# Mutating an antibody Fv against a colicin D immunity protein domain

The target was a colicin D immunity protein domain-containing protein from Companilactobacillus, possibly a single domain of it.

Target sequence: MIINEVLNSEEINFLEEHISNVNYNRELTSDEFEDFYSKVEDLYTLQGFDESYDLNDIGKAAEPIIDKLAKY

Starting heavy chain (HC) and light chain (LC): VH: EVQLVESGGGLVQPDGSLRLSCAVSGYSGLFVLFLNWIRQAPGKGLEWVASVYPQNKEAYNPSVKGRITISRDDSKNTFYLQMNSLRAEDTAVYYCARPELYRRKLLADVWGQGTLVTVSS VL: DIQLTQSPSSLSASVGDRVTITCRASQSLDSGGSKKLNWYQQKPGKAPKLLIYAADDLLSGVPSRFSGSGSGTDFTLTISSLQPEDFATYYCQQRLSPPRTFGQGTKVEIK

Predicted starting complex, target first:
């Protein structure tokens, strides 16, 4: 799976702001994809909620990305 | 299943210090979304003490602010409540509690059994 | 600070009775399409147990005789047919903003 073929430029820009060491243009191995997917999930759960258990801006951006990636 | 175990309670002199621990087990990794400290004085109601939530944000009850600090050690999956300048009104059972959120649904709210802190002179 | 006032502070009831407990907040708890009020049950010597999340969302494993309702500043916990294990103290709690606050509690006792 090549991330740039699944996610749009706004989604990739968002991910580049929040996680590192990801190649968006190369075919990922299964292990590399699982590592990437885990990083997006961690971003969502560790930074995506406010004190009232609601999604903040990070969570709102990350949730649709997780939904797209869950298909693979 | 997730379990929380508080420890570190005991008898302490006024103006003394004590560190409480909340050990989280039954999950692997560093993943803790929220943690709440709640206390209950003997025969009294529940009082929120402090919380840790996403983006490394912390919140404290004004009644304890400046005297109580929450912290964590991700390698031990443990949260701490550092209590300084203790007063008689800090005598309580201290609970830690953690919500189990999946997406935006609360699946569970896990509490420890509590640890008693007694401040007496 | 958001104050929560429960009514009554205590009540005596028999098994099978319908029990209603109210919680009034000093300001609206409606935010983000959600009602930021929880209900807890606590038995002597035990940690509190969450029964109802977001005013009316019953947690898994909680008996269906428990229900919650309300919005804005006025919320209700109802036990439709009181059971022996329901004799406990009940607390409402707001999670809209720090400092997070609890109601003073309602003790439900055997008549």
């Amino acid at each position: 799976m090549i991330i740039n073929e699944v996610l749009n430029s706004e989604e990739i820009n968002f991910l580049e702001e929040h996680i590192s060491n990801v190649n968006y243009n190369r075919e990922l191995t299964s292990d590399e994809f699982e590592d990437f997917y885990s990083k997006v999930e961690d971003l969502y759960t560790l930074q995506g909620f406010d004190e009232s258990y609601d999604l903040n801006d990070i969570g709102k951006a990350a949730e649709p990305i997780i939904d797209k990636l869950a298909k693979y | 299943e997730v379990q929380l175990v508080e420890s570190g309670g005991g008898l302490v002199q006024p103006d003394g210090s004590l560190r409480l621990s909340c050990a989280v087990s039954g999950y692997s990794g560093l993943f803790v979304l929220f943690l709440n400290w709640i206390r209950q004085a003997p025969g009294k109601g529940l009082e929120w003490v402090a919380s840790v939530y996403p983006q490394n944000k912390e919140a404290y009850n004004p009644s304890v602010k400046g005297r109580i600090t929450i912290s964590r050690d991700d390698s031990k999956n443990t949260f701490y409540l550092q209590m300084n300048s203790l007063r008689a009104e800090d005598t309580a059972v201290y609970y830690c509690a953690r919500p189990e959120l999946y997406r935006r649904k609360l699946l569970a709210d896990v509490w420890g059994q509590g640890t008693l802190v007694t401040v007496s002179s | 600070d958001i104050q929560l006032t429960q009514s009554p502070s205590s009540l005596s009831a028999s098994v099978g009775d319908r029990v209603t407990i109210t919680c009034r907040a000093s300001q609206s708890l409606d935010s983000g399409g959600s009602k930021k009020l929880n209900w807890y049950q606590q038995k002597p010597g035990k940690a509190p147990k969450l029964l109802i999340y977001a005013a009316d969302d019953l947690l898994s494993g909680v008996p269906s005789r428990f229900s919650g309702s309300g919005s804005g500043t006025d919320f209700t916990l109802t036990i439709s047919s009181l059971q022996p294990e329901d004799f406990a103290t009940y607390y409402c709690q707001q999670r809209l903003s720090p400092p997070r606050t609890f109601g003073q509690g309602t003790k439900v006792e055997i008549k």

The target site comprised a loop, F49 to L55, and its flanking helices. It combined aromatic residues (Y44, F49, Y53) with acidic ones (E51, D54, E63, D67).

Binder residues are marked HC or LC and numbered sequentially along each chain. All structures and outcomes were computed predictions, not laboratory measurements. Each step mutated the current lead, initially the starting design, and was judged against it.

## Step 1: HC Y53R/R104Y and LC K36R

HC Y53R/R104Y with LC K36R rendered the binder less potent in predicted binding. HC Y53 had hydrogen-bonded to target E51, while HC R104 and LC K36 had formed salt bridges with target E63 and D54, respectively. The variant had no reliable pose and was dropped; tyrosine's lack of charge may have contributed.

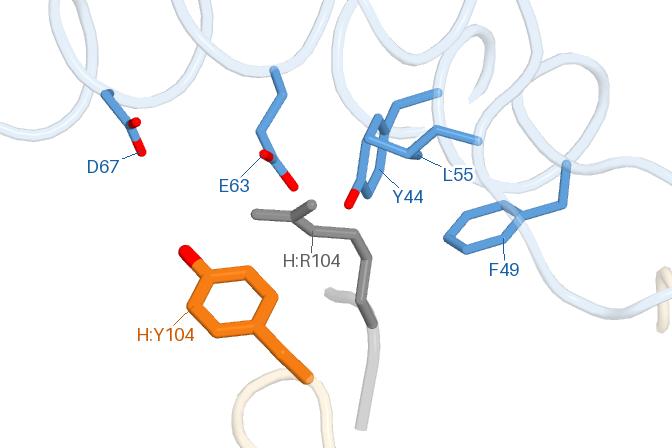
HC R104Y overlaid on the earlier pose, with the old side chain gray, the new one orange, and target residues including L55 and E63 blue. The close-ups each come from a single predicted structure, whose polar contacts are dashed; the text follows the consensus of the predictions, so the two can differ.

## Step 2: HC L33I/Y53L/A59H and LC R95I

HC L33I/Y53L/A59H with LC R95I made the binder stickier in the prediction, and this variant became the current lead. HC L53 still lay against target E51, but the hydrogen bond now came from HC H59. HC I33 traded target T45 and L46 for Q47. LC I95 lost arginine's side-chain hydrogen bond to target S52, kept the backbone one, and nestled against target S52 and Y53.

Elsewhere, HC Y102 gained a hydrogen bond to target E41, and HC F34 left target F49 and Y53. No single mutation could be credited.

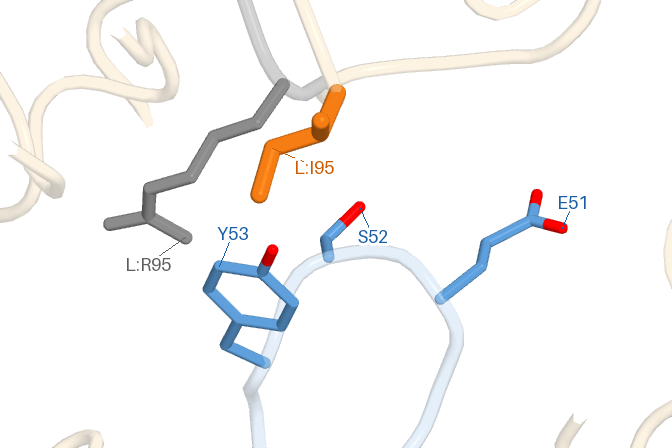
LC R95I beside target E51, S52 and Y53.

## Step 3: HC G29A/F31I/Y102D/R103S

For HC G29A/F31I/Y102D/R103S, the model indicated severely impaired binding, and the current lead stood. HC R103 had paired with target D67, and HC Y102 had bonded to target E41. The new contacts were uncertain, but removing a positive charge and adding a negative one probably suited this acidic surface poorly.

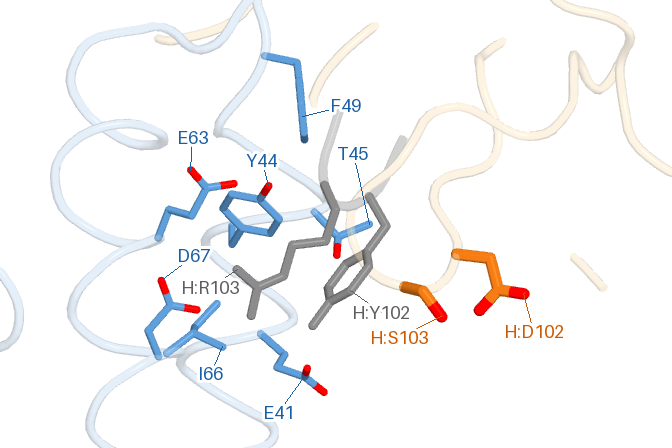
HC Y102D/R103S overlaid on the earlier pose near target E41, Y44 and D67.

## Step 4: HC Y27I/R98Y/Y102I

With HC Y27I/R98Y/Y102I, the binder was predicted to hold the target less firmly and was set aside. HC I27 lost the contact with target L46, and HC Y98 made no lasting contact. HC I102, lacking tyrosine's hydroxyl and ring, gave up the hydrogen bond to target E41 and only grazed target Y44.

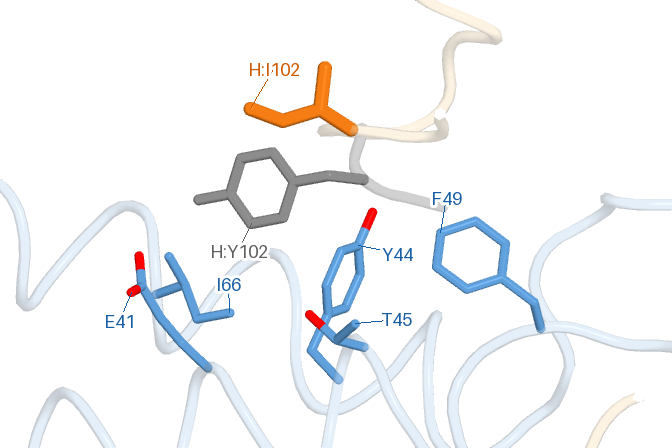
HC Y102I near target E41 and Y44.

## Step 5: HC L53F/R103I and LC R100K

HC L53F/R103I with LC R100K lowered predicted binding potency and was not kept. HC L53 and LC R100 had both contacted target E51. Although the new pose was unclear, isoleucine could not reproduce the salt bridge from HC R103 to target D67, a plausible cost.

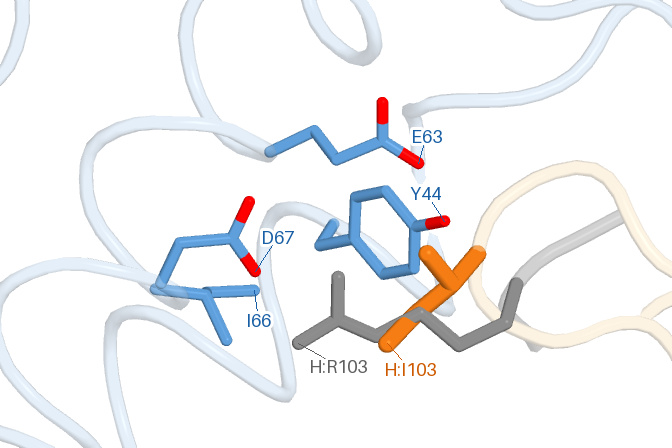
HC R103I near target Y44, E63 and D67.

## Step 6: HC Y27W/L101E/R104L

HC Y27W/L101E/R104L left the modelled binder far less sticky and was discarded. HC L101 had rested against target F49 and Y53, and HC R104 had paired with target E63. No dependable pose emerged, but putting an acid at a hydrophobic contact while removing a salt bridge was probably unfavorable.

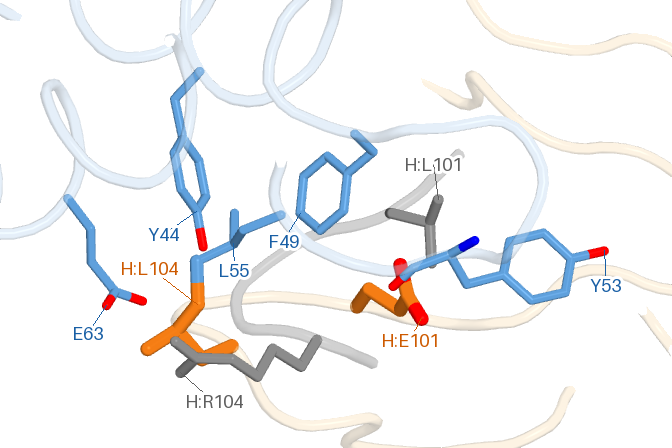
HC L101E/R104L near target F49, Y53 and E63.

## Step 7: HC Y27S/P54A/R104P and LC I95Y

For HC Y27S/P54A/R104P with LC I95Y, computed binding was impaired, leaving the current lead unchanged. The replaced residues had touched target L46, Q47, E63 and S52, respectively. The variant could not be placed reliably; proline removed a charge and may also have distorted its loop.

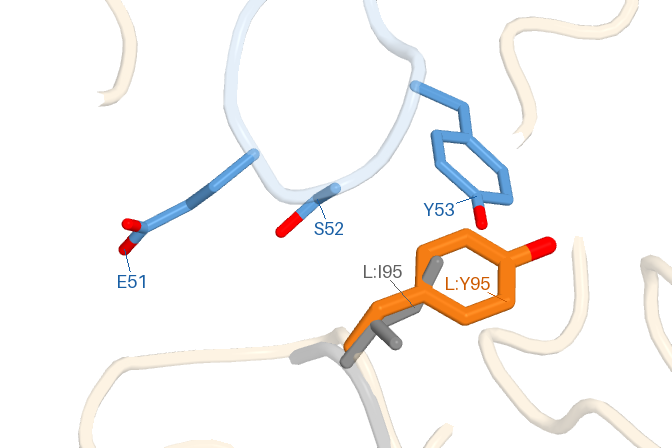
LC I95Y overlaid on the earlier pose beside target E51, S52 and Y53.

## Step 8: HC H59A/A108Q and LC I95R

With HC H59A/A108Q and LC I95R, the binder was expected to grip less firmly and was dropped. This reversed part of step 2, removing the histidine that bonded to target E51 and the isoleucine against target S52 and Y53. HC A108 had made no steady contact. Without a clear pose, the cause remained open.

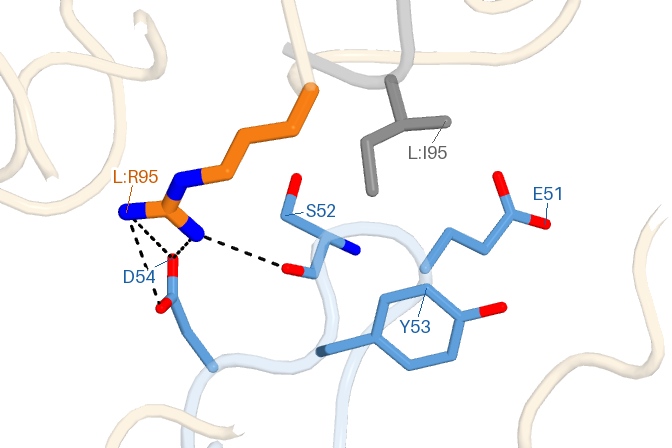
LC I95R beside target E51 through D54.

## Step 9: HC L30Y/R98S/Y102L/R104V

HC L30Y/R98S/Y102L/R104V rendered the binder far less potent in predicted binding and was rejected. HC L30 had touched target D42 and L46. The new arrangement was unresolved, but nonpolar HC L102 and V104 could not retain the hydrogen bond to target E41 or the salt bridge to target E63.

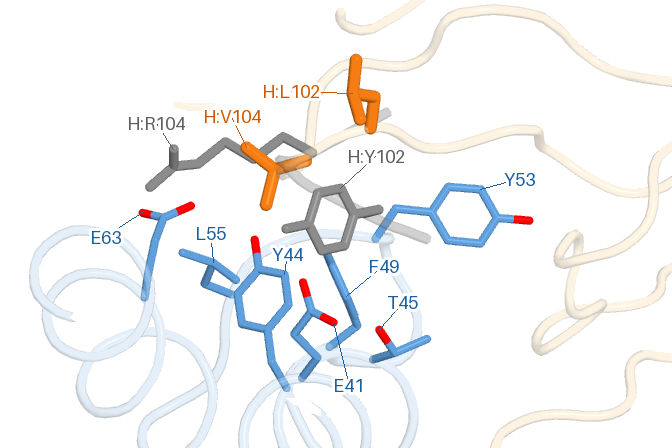
HC Y102L/R104V near target E41, Y44, L55 and E63.

## Step 10: HC I33L/L53F and LC I95R

HC I33L/L53F with LC I95R made the binder much less sticky in the model, so the current lead remained. The old side chains had met target Q47, E51 and Y53, respectively; the new contacts were uncertain. As in step 8, restoring LC R95 accompanied a decline, suggesting a preference for isoleucine without isolating it.

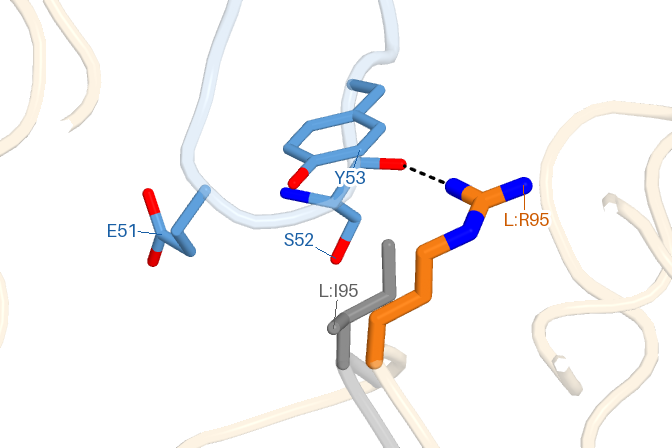
LC I95R near target E51, S52 and Y53.

## Step 11: HC Y27W/Y102I and LC R100Y

For HC Y27W/Y102I with LC R100Y, the model gave greatly impaired binding, and the variant was discarded. HC Y102 had hydrogen-bonded to target E41, and LC R100 to the backbone of target E51. Losing these donors may have mattered, though no trustworthy pose showed it.

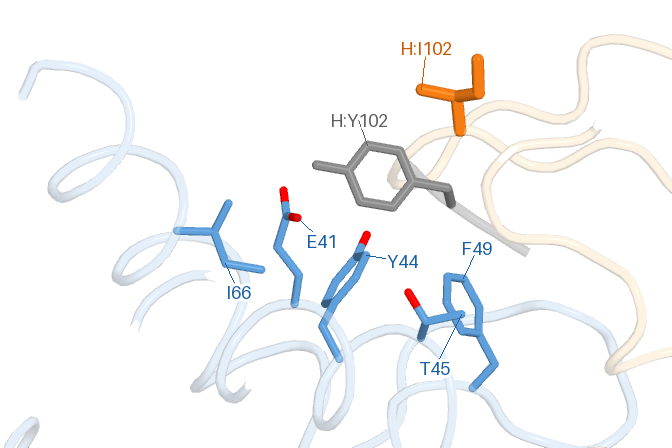
HC Y102I beside target E41, Y44 and T45.

## Step 12: HC Q55N/P99L and LC R100K

With HC Q55N/P99L and LC R100K, the binder was predicted to hold the target more firmly and became the current lead. HC Q55 had only brushed target I58, whereas HC N55 formed a backbone-to-backbone hydrogen bond with target L46. HC L99 stayed against target Y53, and LC K100 preserved the bond to the target E51 backbone.

The pose shifted, bringing HC V32 onto target T45 and F49 and returning HC F34 to target Y53, while HC Y27 and I33 lost their packing. The gain may have reflected this overall reseating.

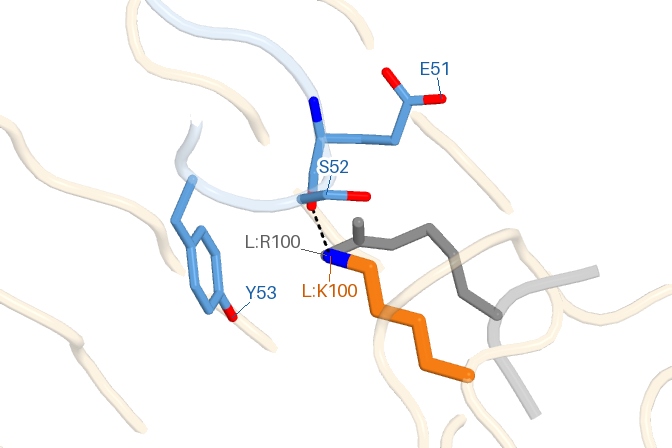
LC R100K beside target E51, S52 and Y53.

## Step 13: HC F34I/R103G and LC L96W

HC F34I/R103G with LC L96W sharply reduced predicted binding potency and was not retained. HC F34 had contacted target Y53, and the LC L96 backbone had bonded to target S52. The pose was uncertain, but glycine could replace neither the packing of HC R103 against target Y44 nor its salt bridges to target E63 and D67.

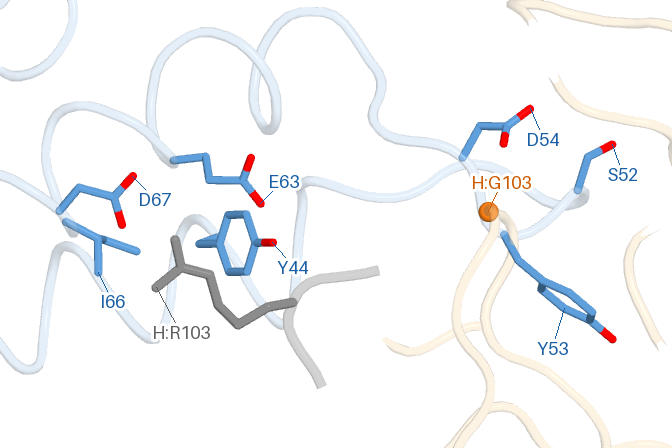
HC R103G overlaid on the earlier pose near target Y44, E63 and D67.

## Step 14: HC L30R/F34R/R103N

HC L30R/F34R/R103N left the binder far less sticky in the prediction and was dropped. It removed the ring against target Y53 and the charge facing target E63 and D67, and yielded no settled pose. Arginines added elsewhere apparently did not compensate.

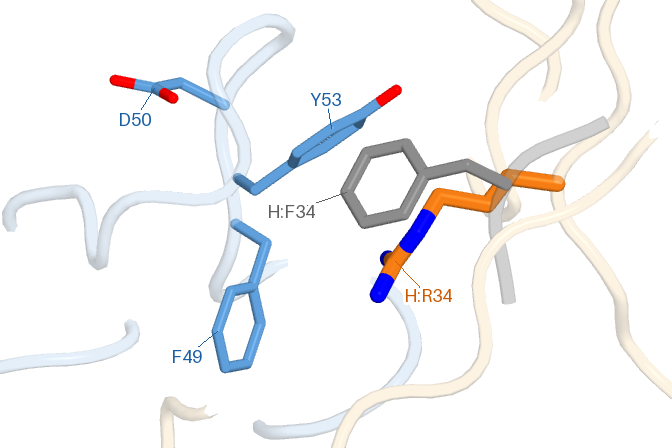
HC F34R overlaid on the earlier pose near target F49, D50 and Y53.

## Step 15: HC V32Y/L53A/R104I

For HC V32Y/L53A/R104I, modelled binding was severely impaired, and the current lead stood. The new contacts were unresolved. HC Y32 may have crowded target T45 and F49 where valine had fitted, while HC A53 offered target E51 less surface and HC I104 could not pair with target E63.

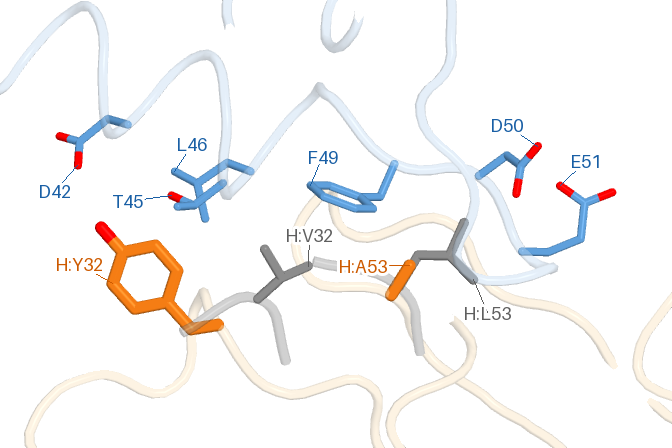
HC V32Y/L53A overlaid on the earlier pose near target T45, F49 and E51.

## Step 16: HC F34L/L101K and LC L96S

With HC F34L/L101K and LC L96S, the binder was expected to hold far less firmly and was rejected. HC F34 had leaned on target Y53, and HC L101 had skimmed target F49 and Y53. Losing a ring and adding a charge beside these aromatics may have hurt, although no reliable pose supported this.

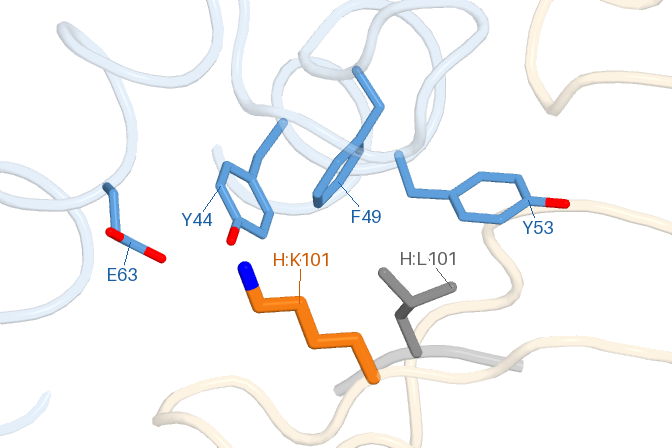
HC L101K near target Y44, F49 and Y53.

## Step 17: HC G29R/L30G/F31K

HC G29R/L30G/F31K rendered the binder far more potent in predicted binding, making it the current lead. Where HC F31 had merely grazed target T45, HC K31 formed a salt bridge with target E41. HC H59 also gained packing against target E51. The new charge pair was a plausible cause, but HC R29 and G30, though without steady contacts, could have helped through overall charge or loop shape.

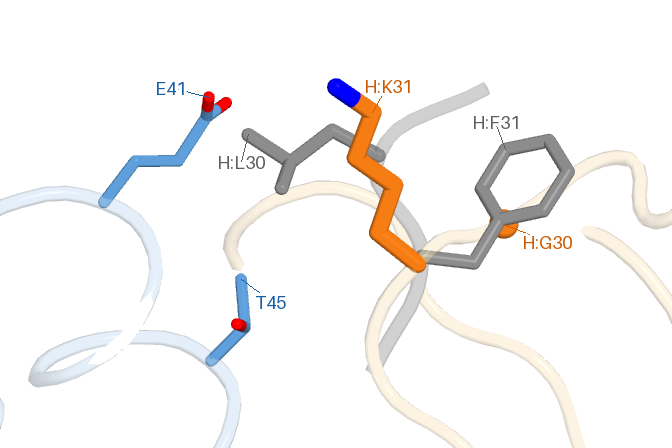
HC L30G/F31K near target E41 and T45.

## The resulting design and the target's preferences

The best design combined steps 2, 12 and 17. It was predicted to bind far better than the start, with a confidently modelled interface.

Final sequence: VH: EVQLVESGGGLVQPDGSLRLSCAVSGYSRGKVIFLNWIRQAPGKGLEWVASVLPNNKEHYNPSVKGRITISRDDSKNTFYLQMNSLRAEDTAVYYCARLELYRRKLLADVWGQGTLVTVSS VL: DIQLTQSPSSLSASVGDRVTITCRASQSLDSGGSKKLNWYQQKPGKAPKLLIYAADDLLSGVPSRFSGSGSGTDFTLTISSLQPEDFATYYCQQILSPPKTFGQGTKVEIK

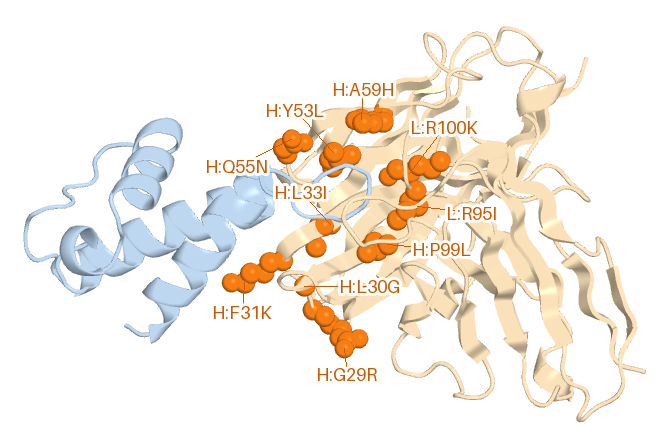
The final complex, with the target pale blue, the binder pale orange, and side chains differing from the start as orange spheres.

The predictions favored positive side chains placed opposite the target's acids: HC K31 at E41, HC R103 at E63 and D67, HC R104 at E63, and LC K36 at D54. They also favored hydrophobic packing, with compact HC V32 against target T45 and F49, and HC F34, HC L99 and LC I95 around target Y53. HC L53, HC H59, LC P98 and LC K100 surrounded target E51, while backbone hydrogen bonds joined HC N55 to target L46, and LC I95 and L96 to target S52.

Because mutations came in groups, individual preferences remained inferences. The predictions consistently disfavored variants that removed HC R103 or R104, replaced aromatic HC F34 or Y102, or put a charge in place of HC L101.